# Editing a nanobody against a Maf-like protein

The target was a Maf-like protein from an Acidimicrobiaceae bacterium, and the sequence used may represent just one domain of it. The site lay along a largely nonpolar helix near the C-terminus, together with the tail that follows it and a neighboring loop and strand.

Target sequence: MVERLAISKLDTAVMDGEPGVAADTVVVIDGEVLGKPRTAERAEDMLRRLSGRPHKVITGVAVSGPGGRASTTVTTTVTLHNLGETEIARYVEGGEPLDKAGGYAIQGEASRFVASVDGSRDNVIGLPVVEMLGLLATVGWAPG

The binder was a nanobody of 112 residues, numbered here sequentially along the chain rather than by an antibody scheme.

Starting design: EVQLVESGGGLVQAGGSLRLSCVASGITISDEPVAWYRQPPGNERDWVATIYRDHINYADSVKGRFTVSRDNAKNTLYLQMNSLEPEDTATYYCWDVFTNIWGQGTLVTVSS

Predicted structure:
């Protein structure tokens, strides 16, 4: 799913033969995709669901270059501390989570919620740079 | 210290074959994106081929004639070059993408 979304973004944004990168990130818990909450109530619900448990952050990456196109997915497992209702409410009041998959941003105020990260931390930010560079190389791109 | 060392270049007649080697030290290349580039005399480096896990891709100019492979036990990347043409004359370099390390190059000269 995220891989196909990244490919679709790439197709609308990049002319043939030019280097290009697109990505799409989701949060998954209990086999369910958590999107952007859009409301404070949904953001609090998502954070309650993620509290004290592992979840997966999955990014689809698509690239283009002179050798054509390539795509992959990158998975990171994130575990949050047990979160109290007051912590959740204060974080959500700040507005940061409303446009973030899973209701949090690892680099923002929610960084203190994170107990562990197994895998690429850049993937949780939504930009798995190492994997992107590897894919770009497979389509003939090199840094200038 | 990461090092890449190319070998196997030489003089060959058109239609001939060569096998280039790139021996890596300081890294394990089985998980690294590694690539072959070539620099024809007086020209810029051109991409030839890349291998990254199950992704293998080639420049259009070499598809069907060149094959990239690696031997994990020897930590070595190979480029099998068949049906060589004078236009394939270049210094061939291997490149490890994540460390941004290039080898010293090995010269291939294809005579007509």
């Amino acid at each position: 799913m995220v891989e196909r979304l990244a490919i679709s973004k790439l197709d609308t944004a990049v002319m043939d033969g030019e280097p290009g990168v697109a990505a799409d990130t989701v949060v998954v818990i209990d086999g369910e995709v958590l999107g952007k909450p859009r409301t404070a109530e949904r953001a609090e619900d998502m954070l309650r669901r993620l509290s004290g448990r592992p979840h997966k952050v999955i990014t689809g990456v698509a690239v283009s270059g002179p050798g054509g196109r390539a795509s992959t997915t990158v998975t990171t497992t994130v575990t949050l501390h047990n979160l109290g209702e007051t912590e959740i409410a204060r974080y959500v009041e700040g507005g940061e989570p409303l446009d973030k998959a899973g209701g949090y941003a690892i680099q923002g105020e929610a960084s203190r919620f994170v107990a562990s990260v197994d895998g690429s931390r850049d993937n949780v930010i939504g930009l798995p740079v190492v994997e992107m560079l590897g894919l770009l190389a497979t389509v003939g791109w090199a840094p200038g | 210290e990461v090092q890449l060392v190319e070998s196997g270049g030489g003089l060959v007649q058109a239609g001939g074959s060569l096998r280039l080697s790139c021996v890596a030290s300081g890294i394990t290349i089985s998980d690294e994106p590694v690539a072959w580039y070539r620099q024809p005399p007086g020209n810029e480096r051109d991409w030839v081929a890349t291998i990254y896990r199950d992704h293998i891709n080639y420049a259009d100019s070499v598809k069907g004639r060149f094959t990239v492979s690696r031997d994990n036990a020897k930590n070595t990347l190979y480029l099998q070059m068949n049906s060589l043409e004078p236009e394939d004359t270049a210094t061939y370099y291997c490149w490890d993408v994540f460390t941004n390390i290039w080898g010293q190059g090995t010269l291939v000269t294809v005579s007509s």

All the structures and binding outcomes below were computed, and none was measured.

In the starting model, the nanobody's P33, Y52, H55, V97 and F98 rested along the target's helix, between V130 and T138. The binder's T50 and N57 hydrogen-bonded to target backbone, while its W47 and W95 lay against the loop and tail. A script chose the edits, applying each set to the running best, initially the starting design.

## Design 1: V97H

V97H, in CDR3, was predicted to destabilize the complex severely. The valine had rested on the target's A137, and with histidine the nanobody had no reliable placement. A larger, polar ring was probably a poor match for the alanine's methyl group.

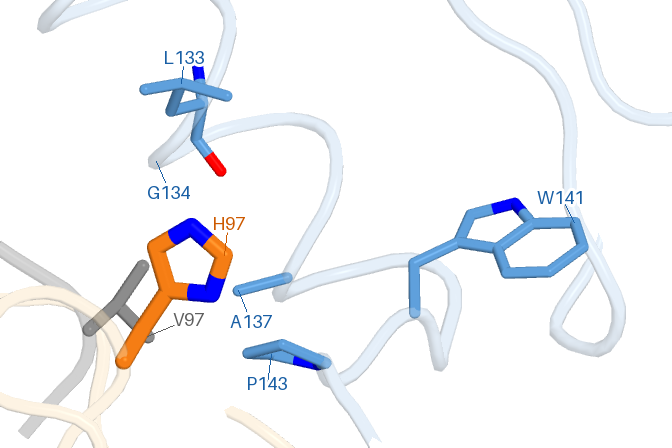
V97H near the target's L133, G134 and A137, with the old side chain gray, the new one orange and target residues blue. In every panel, a dashed line is a polar contact in that particular model; the text follows the consensus of the predictions, so the two can differ.

## Design 2: T50Q

With T50Q in CDR2, the nanobody was expected to be a much weaker binder. Threonine had hydrogen-bonded to the backbone of the target's A137 and nestled against A137 and T138. Glutamine can also donate hydrogen bonds, but may have been too long for this spot. No dependable binding geometry emerged.

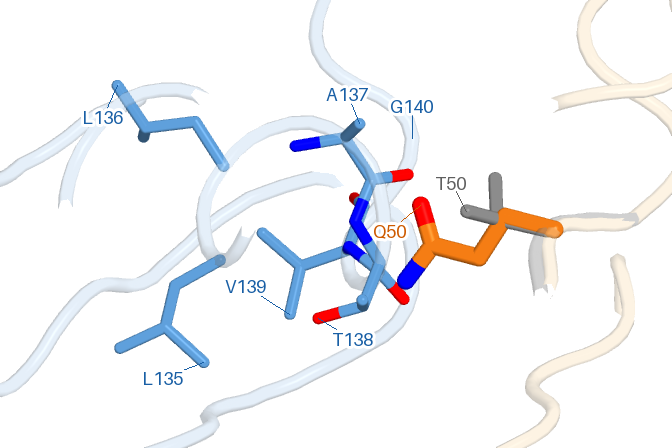
T50Q laid onto the earlier pose, beside the target's A137, T138 and V139.

## Design 3: T50Y

T50Y was predicted to destabilize the complex greatly, leaving the nanobody's position uncertain. Tyrosine carries its hydroxyl at the far end of a rigid ring. Together with the glutamine result, this suggested little spare room against the target's A137 and T138.

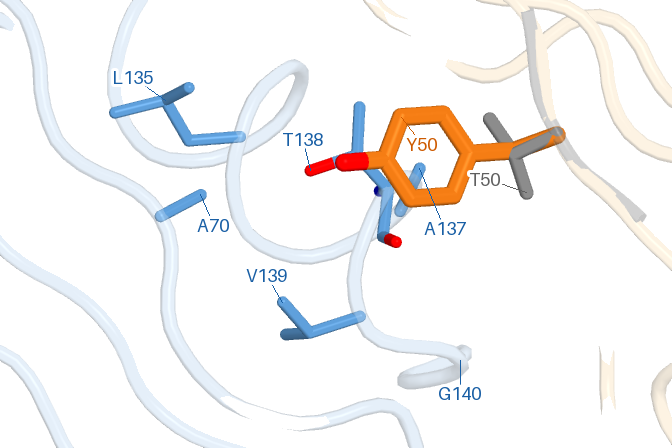
T50Y overlaid on the earlier pose, with the target's A137, T138 and V139.

## Design 4: H55R

H55R, in CDR2, gave a design expected to be a stronger binder. Histidine had lain against the target's L135 and T138. Arginine kept those contacts and added a hydrogen bond to the backbone of S71, in the target's neighboring strand. Its length probably let it cover the helix while delivering a donor group to the strand. This design became the running best.

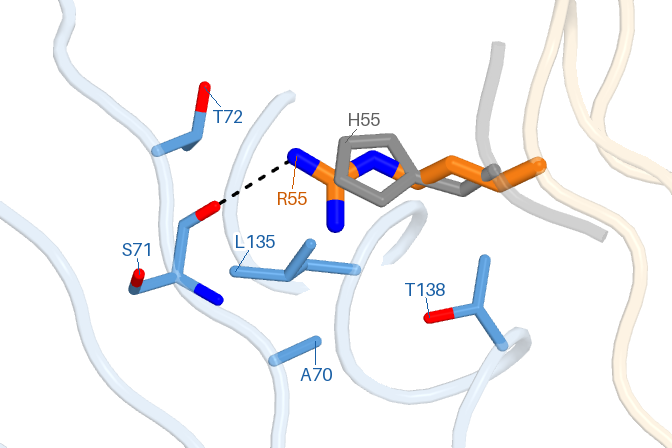
H55R alongside the target's S71, L135 and T138.

## Design 5: T50G, N57D and W95S

Together, T50G, N57D and W95S were predicted to destabilize the complex substantially, and no trustworthy pose was found. The binder's T50 had bonded to the backbone of the target's A137, and N57 to that of G67 and T138. Glycine has no side chain, and aspartate lacks asparagine's donor group. Serine also removed the CDR3 ring that had covered the target's A142 and P143. Any of these losses could have mattered.

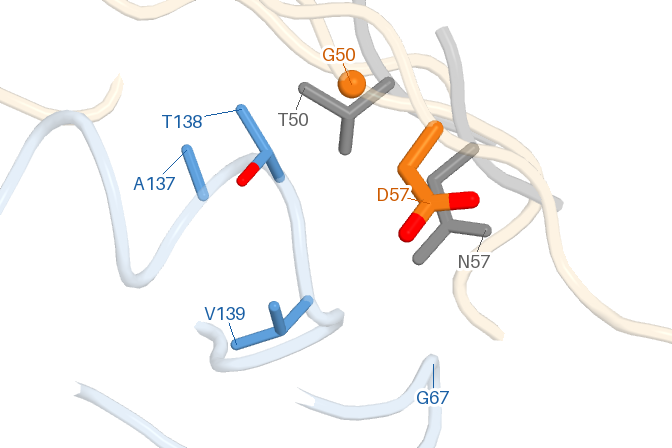
N57D and T50G near the target's G67, A137 and T138.

## Design 6: R55N

A much weaker binder was expected from R55N. Arginine had linked the target's S71 backbone with L135 and T138, whereas the asparagine design had no convincing placement. Asparagine was probably too short to reach the strand, and offered less surface to the helix than either arginine or histidine.

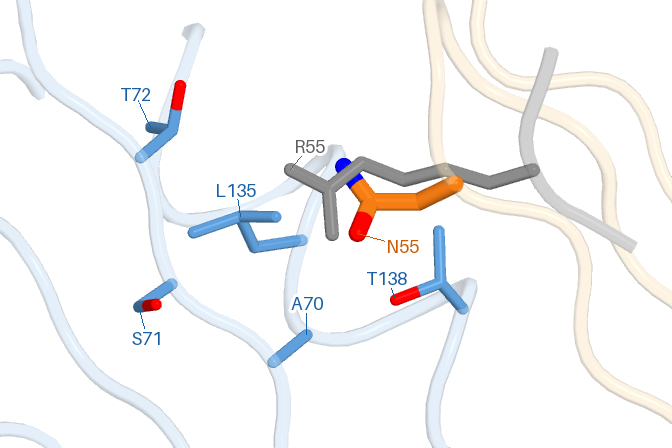
R55N with the target's S71, T72, L135 and T138.

## Design 7: T50Y, R55M and F98S

The combination of T50Y, R55M and F98S was predicted to destabilize the complex sharply, with no reliable pose. Methionine could not supply arginine's side-chain hydrogen bond to the target's S71, and serine removed a CDR3 ring from the target's V130 and G134. T50Y had already been very unfavorable alone, so little could be concluded about the other edits.

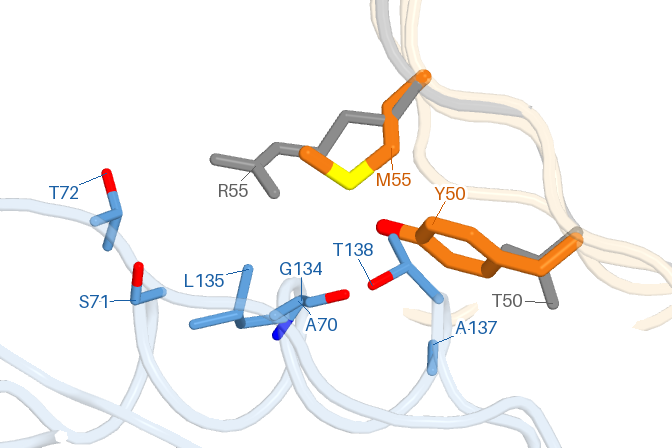
R55M and T50Y placed on the earlier pose, near the target's S71, L135, A137 and T138.

## Design 8: V97T

The V97T design was expected to be a weaker binder. In the running best, valine touched the target's L133 as well as A137. Threonine kept only A137, and the binder's neighboring F98 lost contact with the target's G134. Since threonine is nearly valine's shape, the likely cost was putting a hydroxyl beside a nonpolar patch.

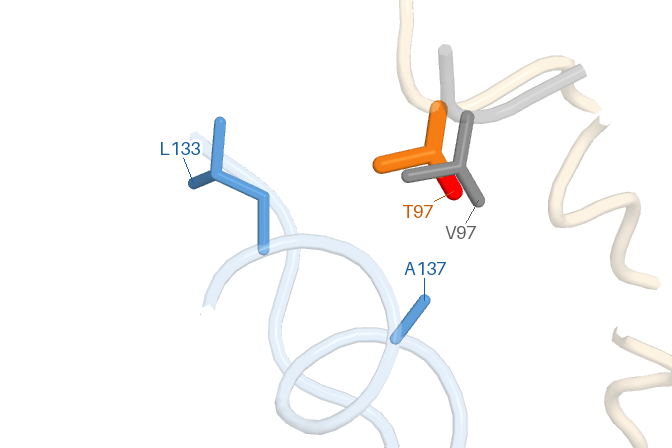
V97T next to the target's L133 and A137.

## Design 9: N57L

N57L, in CDR2, was predicted to destabilize the complex. Asparagine had hydrogen-bonded to the backbone of the target's G67 and T138, which leucine's side chain cannot do. The nanobody adopted a different pose, with the leucine against the target's V130. Those bonds may therefore have helped set its orientation.

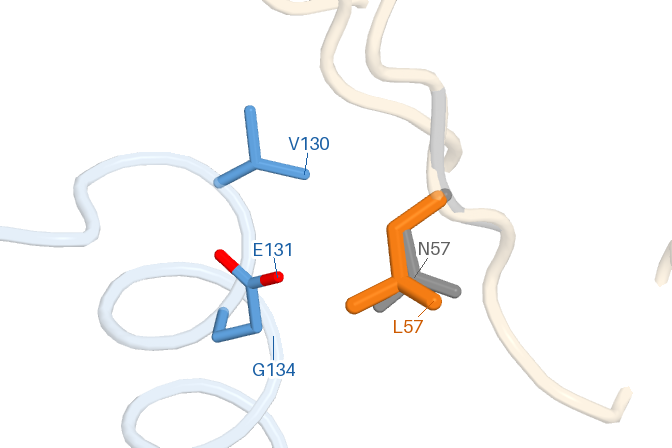
N57L near the target's V130, E131 and G134, with the old binder laid onto the new pose.

## Design 10: P33V, Y52I and R55A

Combining P33V in CDR1 with Y52I and R55A in CDR2 produced what was expected to be a far weaker binder, without a credible placement. Proline had sat on the target's G134, and tyrosine on G134 and T138. Branched side chains may have fitted that flat surface poorly, while alanine could not reach the target's S71. Their separate effects were unresolved.

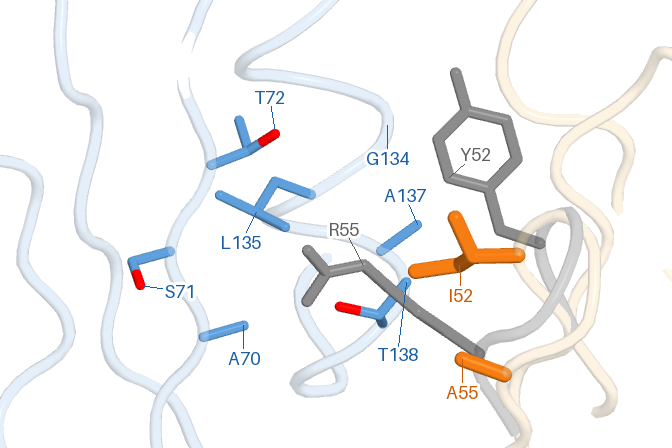
Y52I and R55A overlaid on the earlier pose, by the target's S71, G134, L135 and T138.

## Design 11: P33I, R55H and F98K

P33I, R55H and F98K were jointly predicted to destabilize the complex severely, and the pose became uncertain. Histidine at 55 had been compatible with the starting pose, so that reversion seemed an incomplete explanation. Isoleucine may have crowded the target's G134, or lysine's charge may have been unwelcome where phenylalanine had covered V130 and G134.

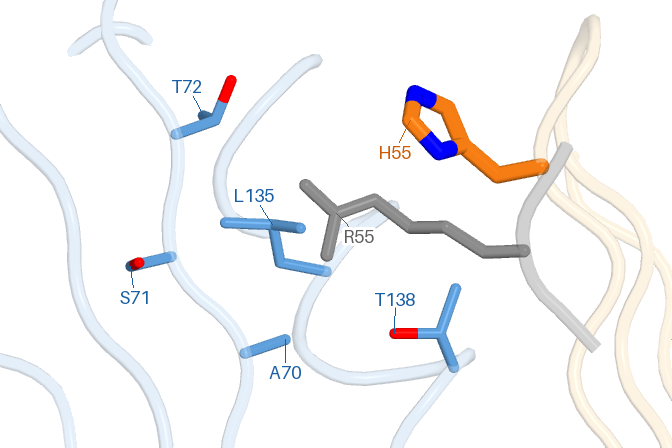
R55H beside the target's S71, L135 and T138.

## Design 12: P33A, Y52A and F98L

The design carrying P33A, Y52A and F98L was expected to be a much weaker binder and could not be placed reliably. The original residues had all touched the target's G134, and each replacement was smaller. Glycine offers no side chain, so the binder must supply the surface that meets it. The edits may collectively have removed too much.

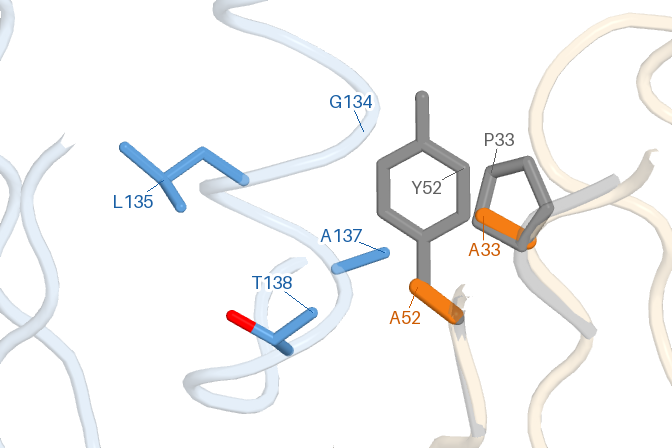
Y52A and P33A laid onto the earlier pose, near the target's G134 and T138.

## Design 13: R55Y

The prediction for R55Y was a strongly destabilized complex, with no dependable pose. Tyrosine is large and can donate a hydrogen bond, but its rigid ring perhaps could not follow arginine's path past the target's L135 and T138 to S71. Size alone was evidently insufficient.

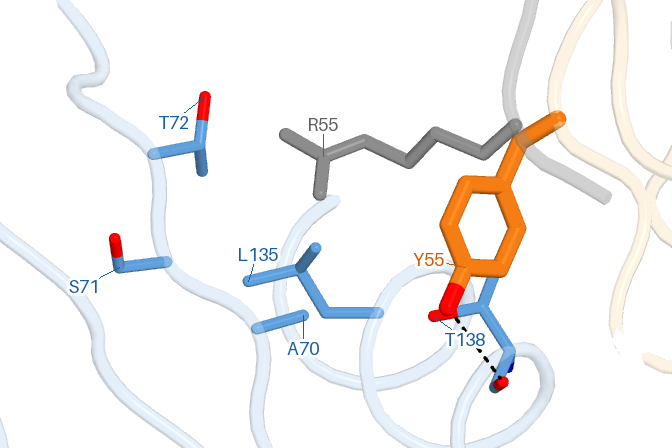
R55Y among the target's A70, S71, L135 and T138.

## Design 14: R55S, N57L and W95Y

With R55S, N57L and W95Y, the nanobody was expected to be a far weaker binder, and its placement was unresolved. Serine and leucine replaced the residues that had bonded to the backbone of the target's S71, G67 and T138, while tyrosine offered a smaller ring to A142 and P143. N57L alone had cost less, suggesting that the other changes added to the damage.

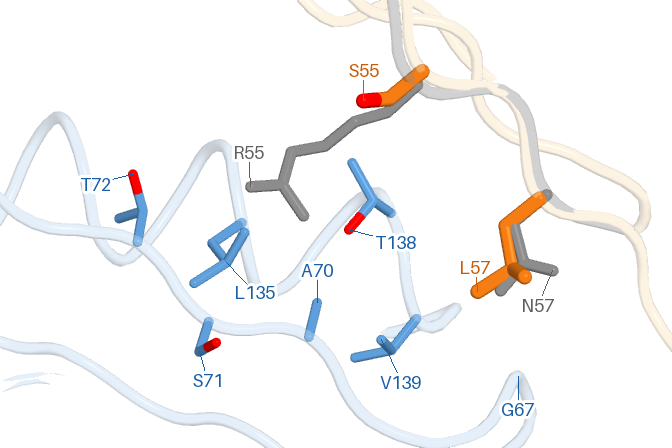
R55S and N57L placed on the earlier pose, with the target's G67, S71 and T138.

## Design 15: V97A

V97A was predicted to stabilize the complex. Valine had contacted the target's L133 and A137, whereas alanine only grazed A137. However, the binder's W95 now reached A137 too. Trimming position 97 may have let the tryptophan settle against the helix, without introducing the polarity of threonine or histidine. The design became the running best, carrying H55R and V97A.

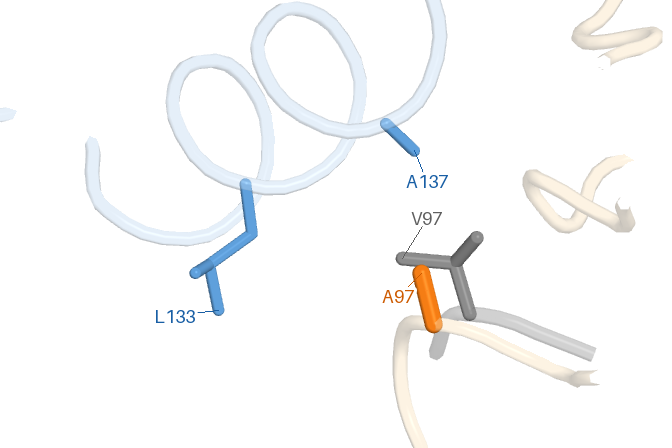
V97A facing the target's L133 and A137.

## Design 16: P33A, Y52W and F98Q

Adding P33A, Y52W and F98Q gave a design expected to be a stronger binder. Alanine kept proline's contact with the target's G134. Tryptophan retained tyrosine's contacts with G134 and T138 and extended to E131 and L135. Phenylalanine by then rested only on the target's V130, and glutamine just brushed V130 and L133. Elsewhere, the binder's R53 gained a salt bridge to the target's E131, and its N100 met P143.

The broader ring at 52 was a plausible contributor, particularly as design 12 had paired the same P33A with alanine there, but no edit was isolated. All three were carried into the running best.

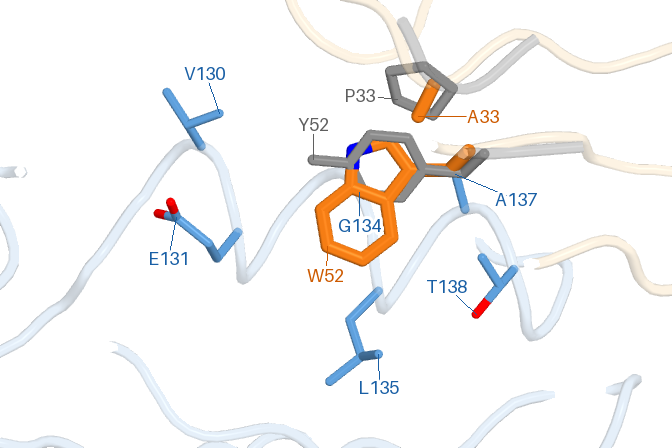
Y52W and P33A near the target's E131, G134, L135 and T138.

## Design 17: A33K, W52E and N57H

A33K, W52E and N57H together were predicted to destabilize the complex greatly, leaving no reliable pose. Lysine put a long, charged side chain where alanine had met the target's G134. Glutamate replaced the ring covering the helix and may have repelled the target's E131. Histidine might also have disturbed asparagine's remaining hydrogen bond, to the target's T138 backbone. The blame could not be divided.

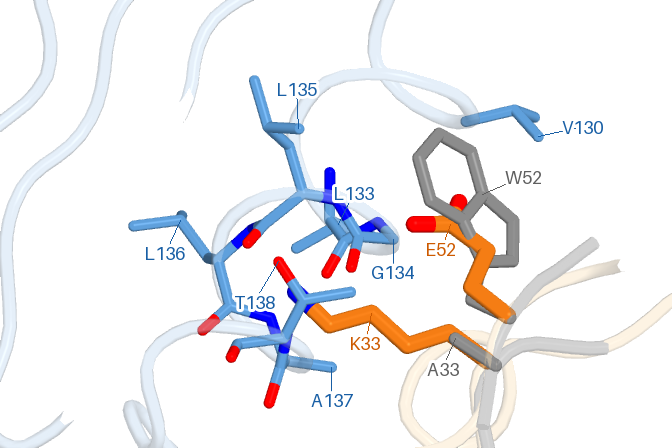
W52E and A33K overlaid on the earlier pose, along the target's G134, L135 and T138.

## The resulting nanobody

Design 16 was the overall best, carrying P33A, Y52W, H55R, V97A and F98Q. It was expected to be a much stronger binder than the starting design, although confidence in its modelled interface was only moderate.

Final design: EVQLVESGGGLVQAGGSLRLSCVASGITISDEAVAWYRQPPGNERDWVATIWRDRINYADSVKGRFTVSRDNAKNTLYLQMNSLEPEDTATYYCWDAQTNIWGQGTLVTVSS

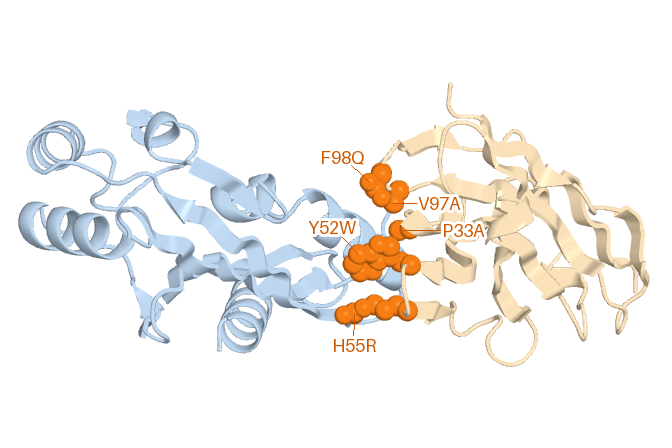
The whole final complex, with the target pale blue, the binder pale orange and side chains that differ from the start as orange spheres.

## What this target wants from a binder

The predictions favored close coverage of the target's helix, held by hydrogen bonds to backbone. On the binder, that meant a compact threonine at 50 for the target's A137, asparagine at 57 for T138, and a long, flexible arginine at 55 for S71. Position 97 did best with a small, nonpolar alanine, leaving W95 against the target's A137, A142 and P143.

With less direct support, the predictions favored a broad aromatic at binder position 52 and a small residue at 33 over the target's G134, with R53 pairing with the target's E131. The binder's phenylalanine at 98 was dispensable in that setting. Its Y37, W47, N100 and W102 also met the target's tail, but were never varied.

The changes to avoid, by these predictions, were long or bulky side chains at 50, polar ones at 97, leucine at 57, and asparagine or tyrosine at 55. Shrinking or charging several residues around the target's G134 at once was also disfavored.